Swaps in a nanobody against a RelE/ParE family toxin

The target is a type II toxin-antitoxin system RelE/ParE family toxin from the DPANN group.

Target sequence: MPYKVFFTHTFEKKLAKSEKSFQIRVDKILDRLMENPFTGKPLDVPWFREKKLGKQRIYFLVYEELKSVYLVNLSEKKDQQAIINSIRLLLDIYKKEIKELLKKKI

Starting nanobody, numbered sequentially along the chain: QVQLVESGGGLVQAGGSLRLSCGASGTVFRLDVMGWYRQASGKQRELVASISRGGSTNYADSVKGRFTISRDNAKNTVYLQMNSLKPEDTAVYYCKAEDNYTLEDYDYWGQGTQVTVSS

Backbone model:
């Protein structure tokens, strides 16, 4: 059964402002994430990952027990550490959000 | 902003076939579930078929085995192949797309295309 993919508000807003070519790259990666979300590089733990897409990086969380992937942010390399730090502070919030999204989709 | 445009409706004799298309514009990726609803005169709008981005399909019992939904994700287009049409399939057919990636509800509807099946 494939993984469900969701976006945070932050990810969606940043993606909407990005170039069309980047949006197309993200669109293609969604199909890959649904099949196998353990792509790109792990960030300390296997369920917190990044993937390079040109100049940008997407950051996502894999909830294997929920069969879900949460795209939480994107940035260029220069902002990577700040973004990673902010994601770590929000992990409990992100898990509550993904559970709510799954509840809505029944 | 997403806009859905249906095509392929028309008049057809019972037993015939039609293929509906619905193209989405205004986004390259935001559509999770796409599908078709229909509304016959004097009746409530009902689900006909839906398909997720991952290819999972759902059909109304009344159309199973006769209608096939398919999807081209590269074109953001959904298709409904309608075979063995019956007069009771006569309705306005609406394309629907759902943006299920976030907590906010975004449902998008087309303007509809008339399908008329004569006996």
């Amino acid at each position: 059964m494939p993984y469900k993919v969701f976006f945070t508000h932050t990810f969606e807003k940043k993606l909407a402002k990005s170039e069309k070519s980047f949006q197309i790259r993200v669109d293609k990666i969604l199909d890959r994430l649904m099949e196998n979300p353990f792509t790109g590089k792990p960030l300390d733990v296997p369920w917190f990952r990044e993937k390079k897409l040109g100049k940008q990086r997407i950051y996502f969380l894999v909830y294997e027990e929920l069969k879900s992937v949460y795209l939480v942010n994107l940035s260029e390399k220069k902002d990577q550490q700040a973004i990673i730090n902010s994601i770590r502070l929000l992990l409990d919030i992100y898990k509550k959000e993904i559970k709510e999204l799954l509840k809505k989709k029944i | 902003q997403v806009q859905l445009v249906e095509s392929g409706g028309g008049l057809v004799q019972a037993g015939g076939s039609l293929r509906l298309s619905c193209g989405a514009s205004g986004t390259v990726f935001r559509l999770d579930v796409m599908g078709w609803y229909r509304q016959a005169s004097g009746k409530q709008r009902e689900l006909v078929a839906s398909i997720s981005r991952g290819g999972s399909t759902n059909y109304a019992d009344s159309v199973k085995g006769r209608f096939t939904i398919s999807r081209d994700n590269a074109k953001n287009t959904v298709y409904l192949q309608m075979n063995s049409l019956k007069p009771e399939d006569t309705a306005v057919y609406y394309c629907k797309a759902e943006d299920n990636y976030t907590l906010e509800d975004y449902d998008y509807w087309g303007q509809g295309t008339q399908v008329t099946v004569s006996s």

All structures and outcomes here are computed predictions, with no experimental check.

The first candidate makes the swap Arg53Tyr in the binder's CDR2, which is predicted to be deleterious. Arg53 forms salt bridges with target Asp27 and Asp31, hydrogen bonds to the Asp27 backbone, and rests against Leu30 and Met34. The variant cannot be placed reliably, but losing a positive charge beside two acids is a plausible cost in this design.

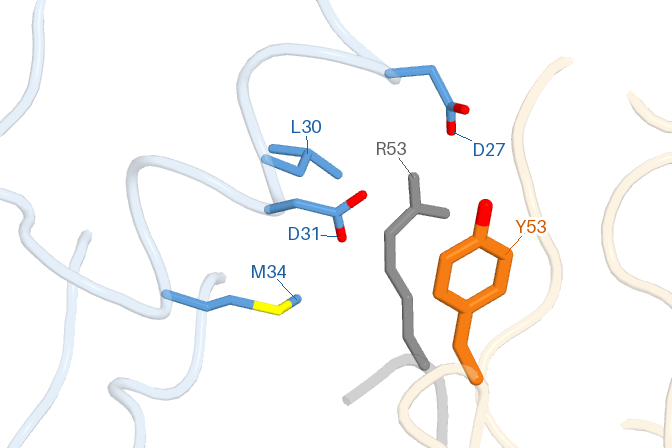
Arg53Tyr, with the old side chain in gray, the new one in orange, and target Asp27, Leu30, Asp31 and Met34 in blue. Each close-up shows one of several predicted models, with close polar atoms joined by dashes; some don't hold up in repeat predictions, and the text doesn't count them.

With Arg53Met instead, the modelled interaction also gets weaker, and the binding geometry is uncertain. Methionine could suit target Leu30 and Met34 but cannot form salt bridges, suggesting that a greasy chain alone does not replace arginine here.

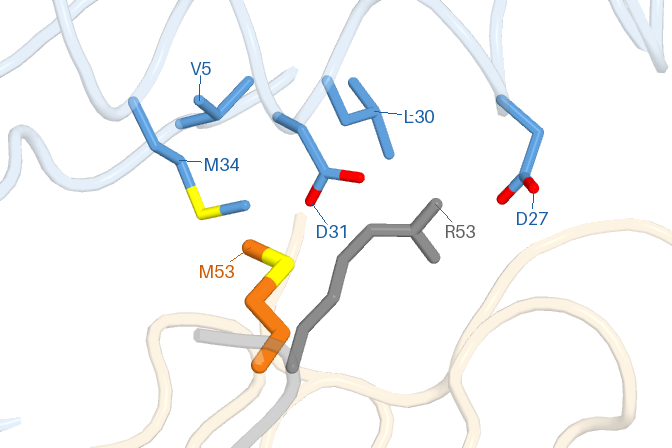
Arg53Met near target Asp27, Leu30, Asp31 and Met34.

The CDR3 swaps Thr102Val, Leu103Phe and Asp105Gln are together disfavored by the calculation. Originally, Thr102 lies against target Phe7 and Glu12, Leu103 against target Glu100 and Leu101, and Asp105 pairs with target Lys104. No dependable arrangement emerges, so the lost hydroxyl, added bulk and lost charge all remain possible causes.

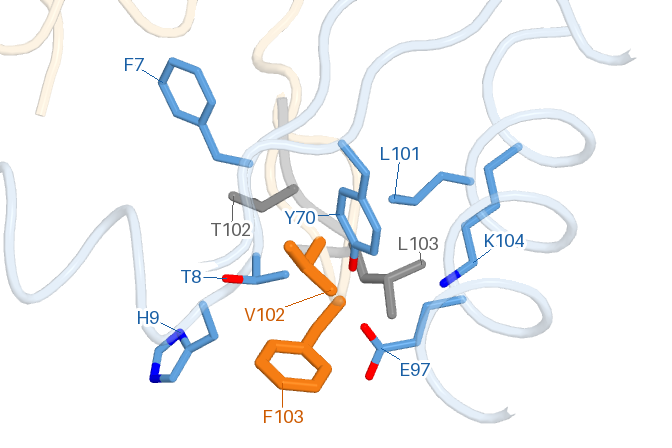
Thr102Val and Leu103Phe with target Phe7, His9, Leu101 and Lys104.

Glu104Asp, in CDR3, is predicted to be beneficial, and this candidate becomes the best design so far. The shorter acid, like the longer one, only grazes target His9, so local contacts do not explain the gain. Elsewhere, the backbone of binder Gly26 acquires a hydrogen bond to target Lys20.

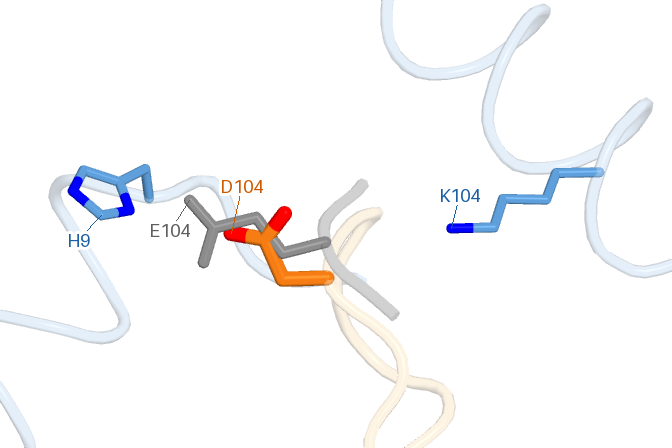
Glu104Asp beside target His9 and Lys104.

Adding Phe29Ile in CDR1, Gly54Trp in CDR2 and Asp99Tyr in CDR3 makes the modelled interaction stronger, and all three are carried forward. Phe29 touched target Phe7, Leu15, Ala16 and Gln23, whereas the smaller Ile29 meets Leu15 and Asp27. The other two positions had no lasting contact, but now Trp54 reaches target Pro2 and Tyr99 hydrogen bonds to target Glu12. Binder Val28 gains contact with target Gln23 and Ile24, binder Arg30 trades its salt bridge to Glu12 for a backbone hydrogen bond to Asp27, and the Gly26 bond disappears. Replacing an acid near Glu12 with a hydrogen bond donor may help, though no single swap can be credited.

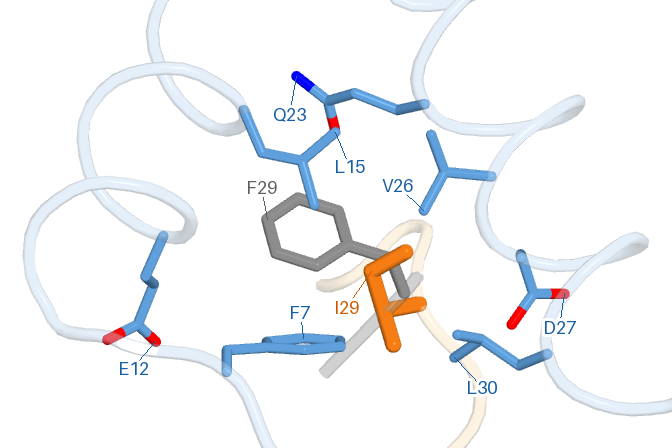
Phe29Ile among target Phe7, Leu15, Gln23 and Asp27.

Tyr99Lys, Thr102Arg and Leu103Arg together are strongly disfavored by the calculation. They replace the hydrogen bond donor to target Glu12 and the side chains lying against target Phe7 and Leu101. The new contacts are unresolved, but three long cations may fit poorly on this partly hydrophobic surface near target Lys104.

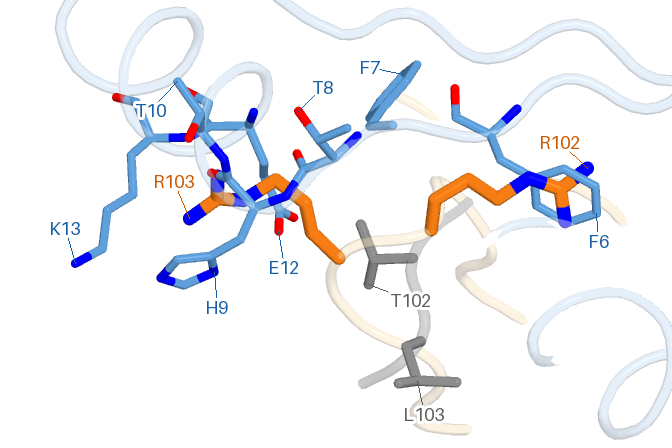
Leu103Arg and Thr102Arg, laid onto the earlier design's pose, with target Phe7, His9, Glu12 and Lys13.

The next candidate combines Val28Ala, Arg53Thr and Asn100Asp, and its modelled interaction is much weaker. In CDR1, Val28 had nestled against target Lys20, Gln23 and Ile24, while Asn100 in CDR3 only brushed target Phe6. Alanine offers less surface and threonine cannot reproduce the Arg53 salt bridges. Either could matter, though there is no trustworthy structure to check.

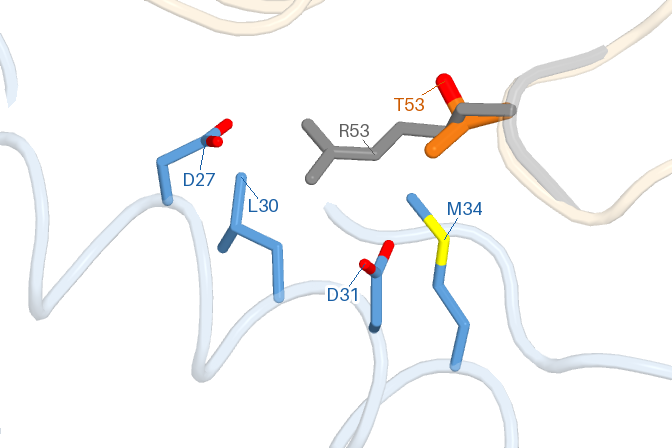
Arg53Thr, laid onto the earlier design's pose, near target Asp27, Leu30, Asp31 and Met34.

A strongly deleterious effect is predicted for Ile29His, Trp54Lys and Tyr101Phe. The first two put polar groups where the binder met target Leu15 and Pro2. Tyr101, in CDR3, sits against target Phe7 and Leu30 and shares a backbone hydrogen bond with Phe7. Phenylalanine could in principle keep those contacts, but the variant's placement is too uncertain to tell.

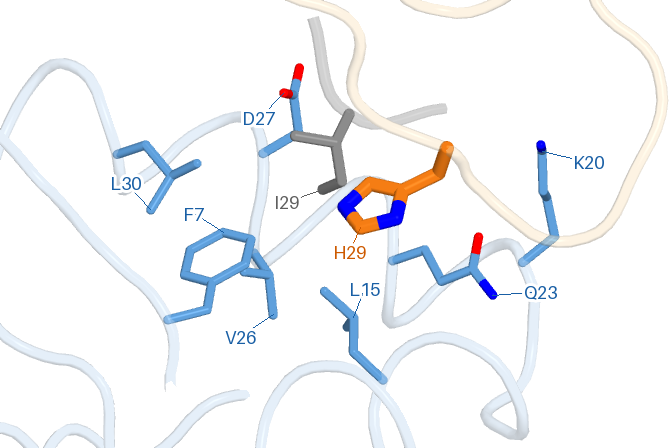
Ile29His among target Phe7, Leu15, Val26 and Asp27.

Asp32Phe alone, in CDR1, makes the modelled interaction much weaker. Asp32 has no persistent target contact and the variant has no reliable placement, so contacts do not explain this result.

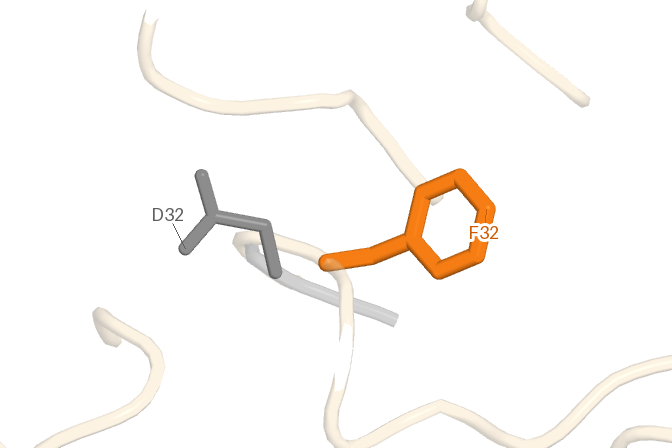
Asp32Phe, laid onto the earlier design's pose, with no target residue close enough to draw.

Val28Thr, Ile29Phe and Trp54Arg are heavily disfavored by the calculation. The new contacts look reasonable: Thr28 keeps target Lys20 and hydrogen bonds to Gln23, Phe29 spreads over target Phe7, Leu15, Val26, Asp27 and Leu30, and Arg54 meets target Met34 and forms a salt bridge with Glu35. Contacts with target Ile24 and Pro2 are lost at the swapped positions, which may matter more than these additions.

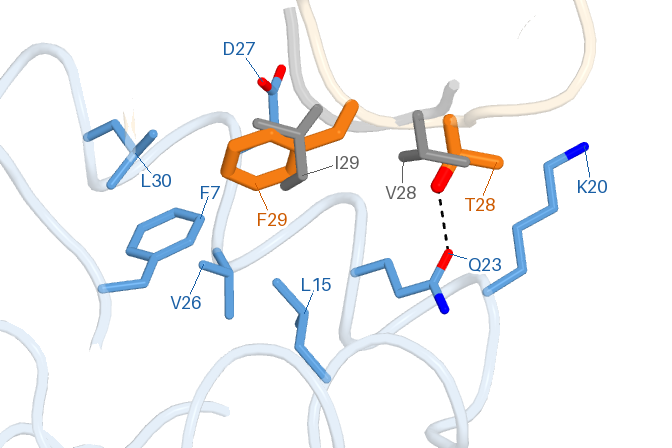
Ile29Phe and Val28Thr with target Phe7, Leu15, Lys20, Gln23 and Asp27.

With Val28Asp, Trp54Tyr and Asp105Gln, the modelled interaction weakens sharply and no clear binding mode appears. Binder Asp105 has no stable contact in the best design so far. That points tentatively toward the charge introduced beside target Ile24 or the smaller ring near target Pro2.

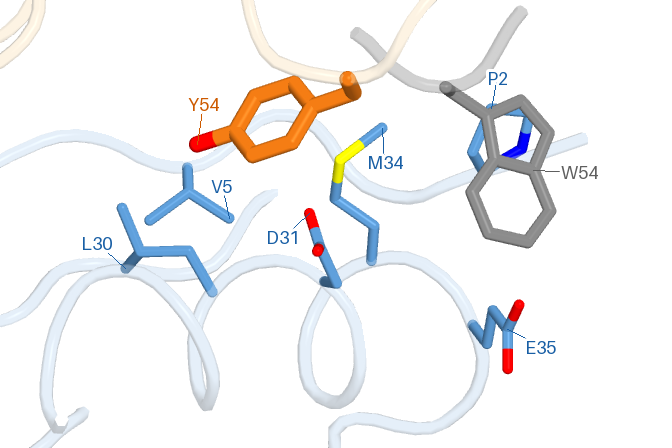
Trp54Tyr near target Pro2, Val5, Met34 and Glu35.

Arg53Asn, Tyr99Gly and Tyr101Asn are predicted to be highly deleterious. This candidate removes the charge facing target Asp27 and Asp31, the hydroxyl bonded to target Glu12, and the ring against target Phe7 and Leu30. Its geometry is unresolved, and the losses cannot be ranked.

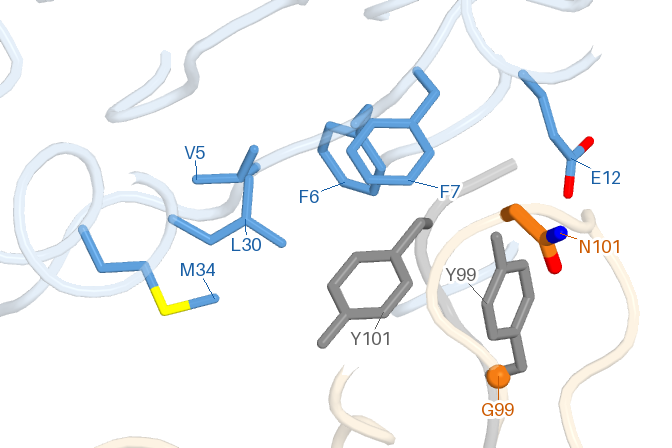
Tyr101Asn and Tyr99Gly, laid onto the earlier design's pose, with target Phe7, Glu12 and Leu30.

Combining Val28Thr, Trp54Lys and Tyr99Arg gives a much weaker modelled interaction. Arg99 forms a salt bridge with target Glu12, Thr28 hydrogen bonds to target Gln23, and binder Arg30 and Asp105 gain hydrogen bonds too. However, Thr28 loses target Ile24, and Lys54 leaves target Pro2 and only skims Asp31. The added polar contacts apparently do not make up for the lost nonpolar and aromatic surface.

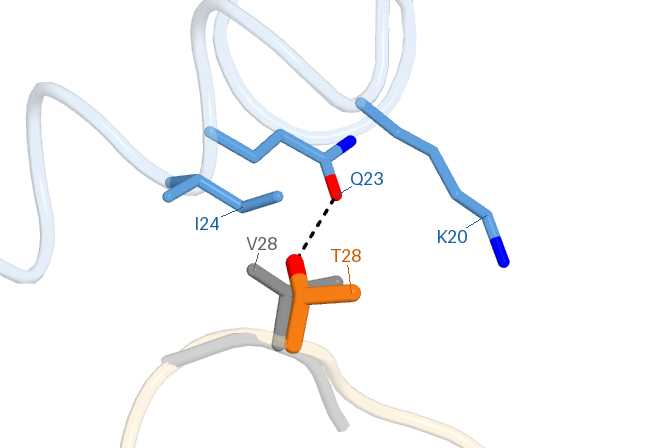
Val28Thr beside target Lys20, Gln23 and Ile24.

Ser52Pro and Arg53Tyr in CDR2, with Asp107Glu in CDR3, are favored by the calculation and become part of the best design so far. Positions 52 and 107 make no sustained target contact before or after. Tyr53 keeps only target Met34, but binder Arg30 gains contact with target Leu30 and a hydrogen bond to the Asp27 backbone, and Trp54 now lies against target Lys4. Arg30 also pairs with target Asp27 and Asp31 in this design, so it may cover the former role of Arg53. Arg53Tyr alone was disfavored in the starting design, so its effect may depend on the accompanying or earlier swaps.

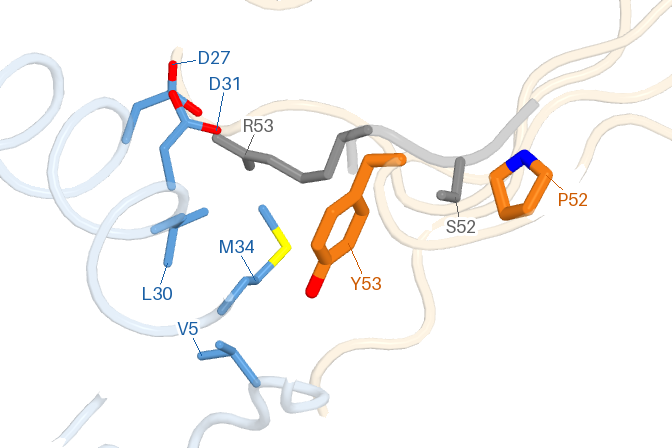
Arg53Tyr and Ser52Pro near target Asp27, Leu30, Asp31 and Met34.

On this new background, Asp32Phe is again predicted to be strongly deleterious. Neither side chain holds a target contact, but the binder shifts. Tyr53 gains target Leu30 and Trp54 gains target Val5 and Phe6, while Val28 loses target Ile24 and Ile29 loses target Phe7 and Leu15. The ring may act indirectly, by unseating CDR1 from its hydrophobic patch.

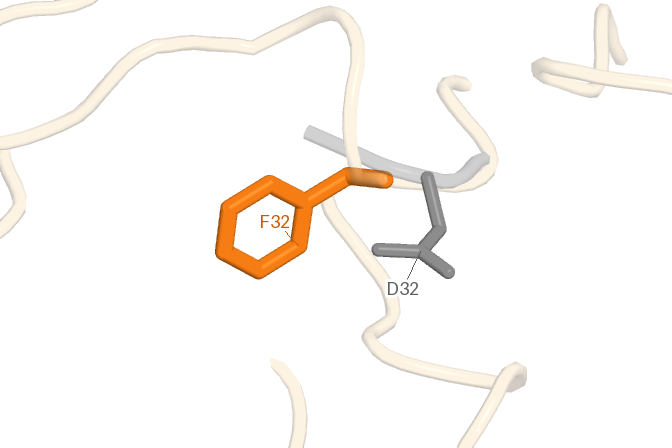
Asp32Phe, with the old binder laid onto the new pose and no target residue close enough to draw.

Tyr99Glu, Thr102Arg and Leu103Asp greatly weaken the modelled interaction. Without a credible placement, only the old contacts offer clues. Glu99 would face target Glu12 and Asp103 would face target Glu100 and Leu101, inviting repulsion between acids. Arg102 might also crowd the spot where threonine meets target Phe7, His9 and Glu12.

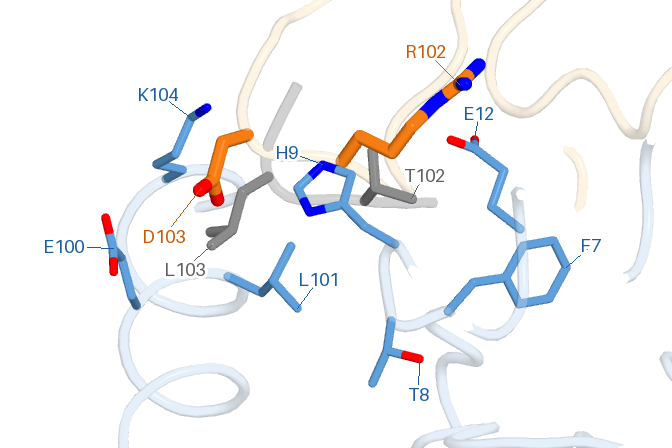
Leu103Asp and Thr102Arg, laid onto the earlier design's pose, with target Phe7, His9, Glu12, Glu100 and Leu101.

Tyr99Leu by itself is strongly disfavored by the calculation. Tyrosine both leans on target Glu12 and hydrogen bonds to it, whereas leucine finds no lasting partner. Other contacts rearrange, with binder Trp54 losing target Lys4 and Thr102 losing target His9. This isolated swap suggests that tyrosine's reach and hydroxyl matter more than hydrophobicity alone.

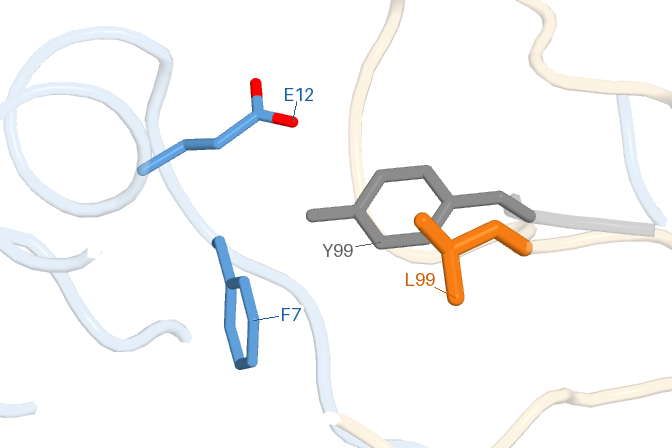
Tyr99Leu beside target Phe7 and Glu12.

The best design overall carries Phe29Ile, Ser52Pro, Arg53Tyr, Gly54Trp, Asp99Tyr, Glu104Asp and Asp107Glu. Its modelled interaction is much stronger than that of the starting nanobody, and its interface is predicted with moderate confidence.

Final sequence: QVQLVESGGGLVQAGGSLRLSCGASGTVIRLDVMGWYRQASGKQRELVASIPYWGSTNYADSVKGRFTISRDNAKNTVYLQMNSLKPEDTAVYYCKAEYNYTLDDYEYWGQGTQVTVSS

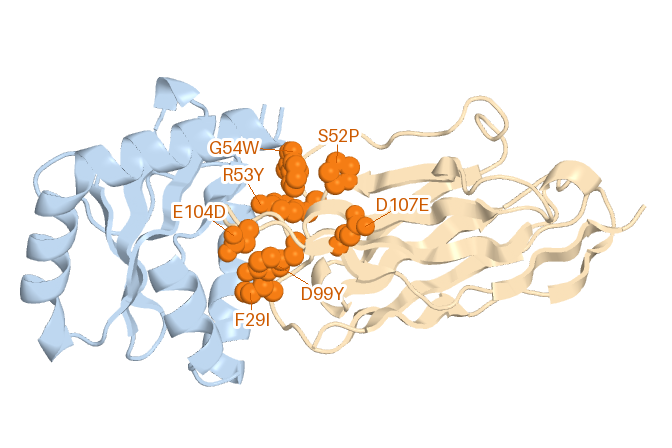
The whole final complex, with the target in pale blue, the binder in pale orange and the side chains that differ from the start as orange spheres.

Against this target, the predictions favor hydrophobic contacts bordered by matched polar groups. In CDR1, that means compact nonpolar side chains: Val28 against target Gln23 and Ile24, and Ile29 against target Phe7, Leu15 and Val26. Every favored design offers an arginine to target Asp27 and Asp31, from binder position 53 or 30. With Arg30 in that role, CDR2 accommodates the aromatic Tyr53 and Trp54 against target Met34 and Lys4, although both arrived in groups of swaps.

In CDR3, the clearest preference is for Tyr99 opposite target Glu12. The favored design also keeps the Tyr101 ring and the small Thr102 on target Phe7, the nonpolar Leu103 on target Leu101, the short acid Asp104 hydrogen bonded to target His9, and Asp105 paired with target Lys104 and Lys105. The predictions argue against leucine at binder position 99, against phenylalanine at 32 even though it lies outside the contact surface, and against removing Arg53 when nothing else serves the target's acids. On the less specific evidence of combined swaps, they also discourage polar residues at binder positions 28 and 29 and charges at 54, 99, 102 and 103, even where a new salt bridge appears.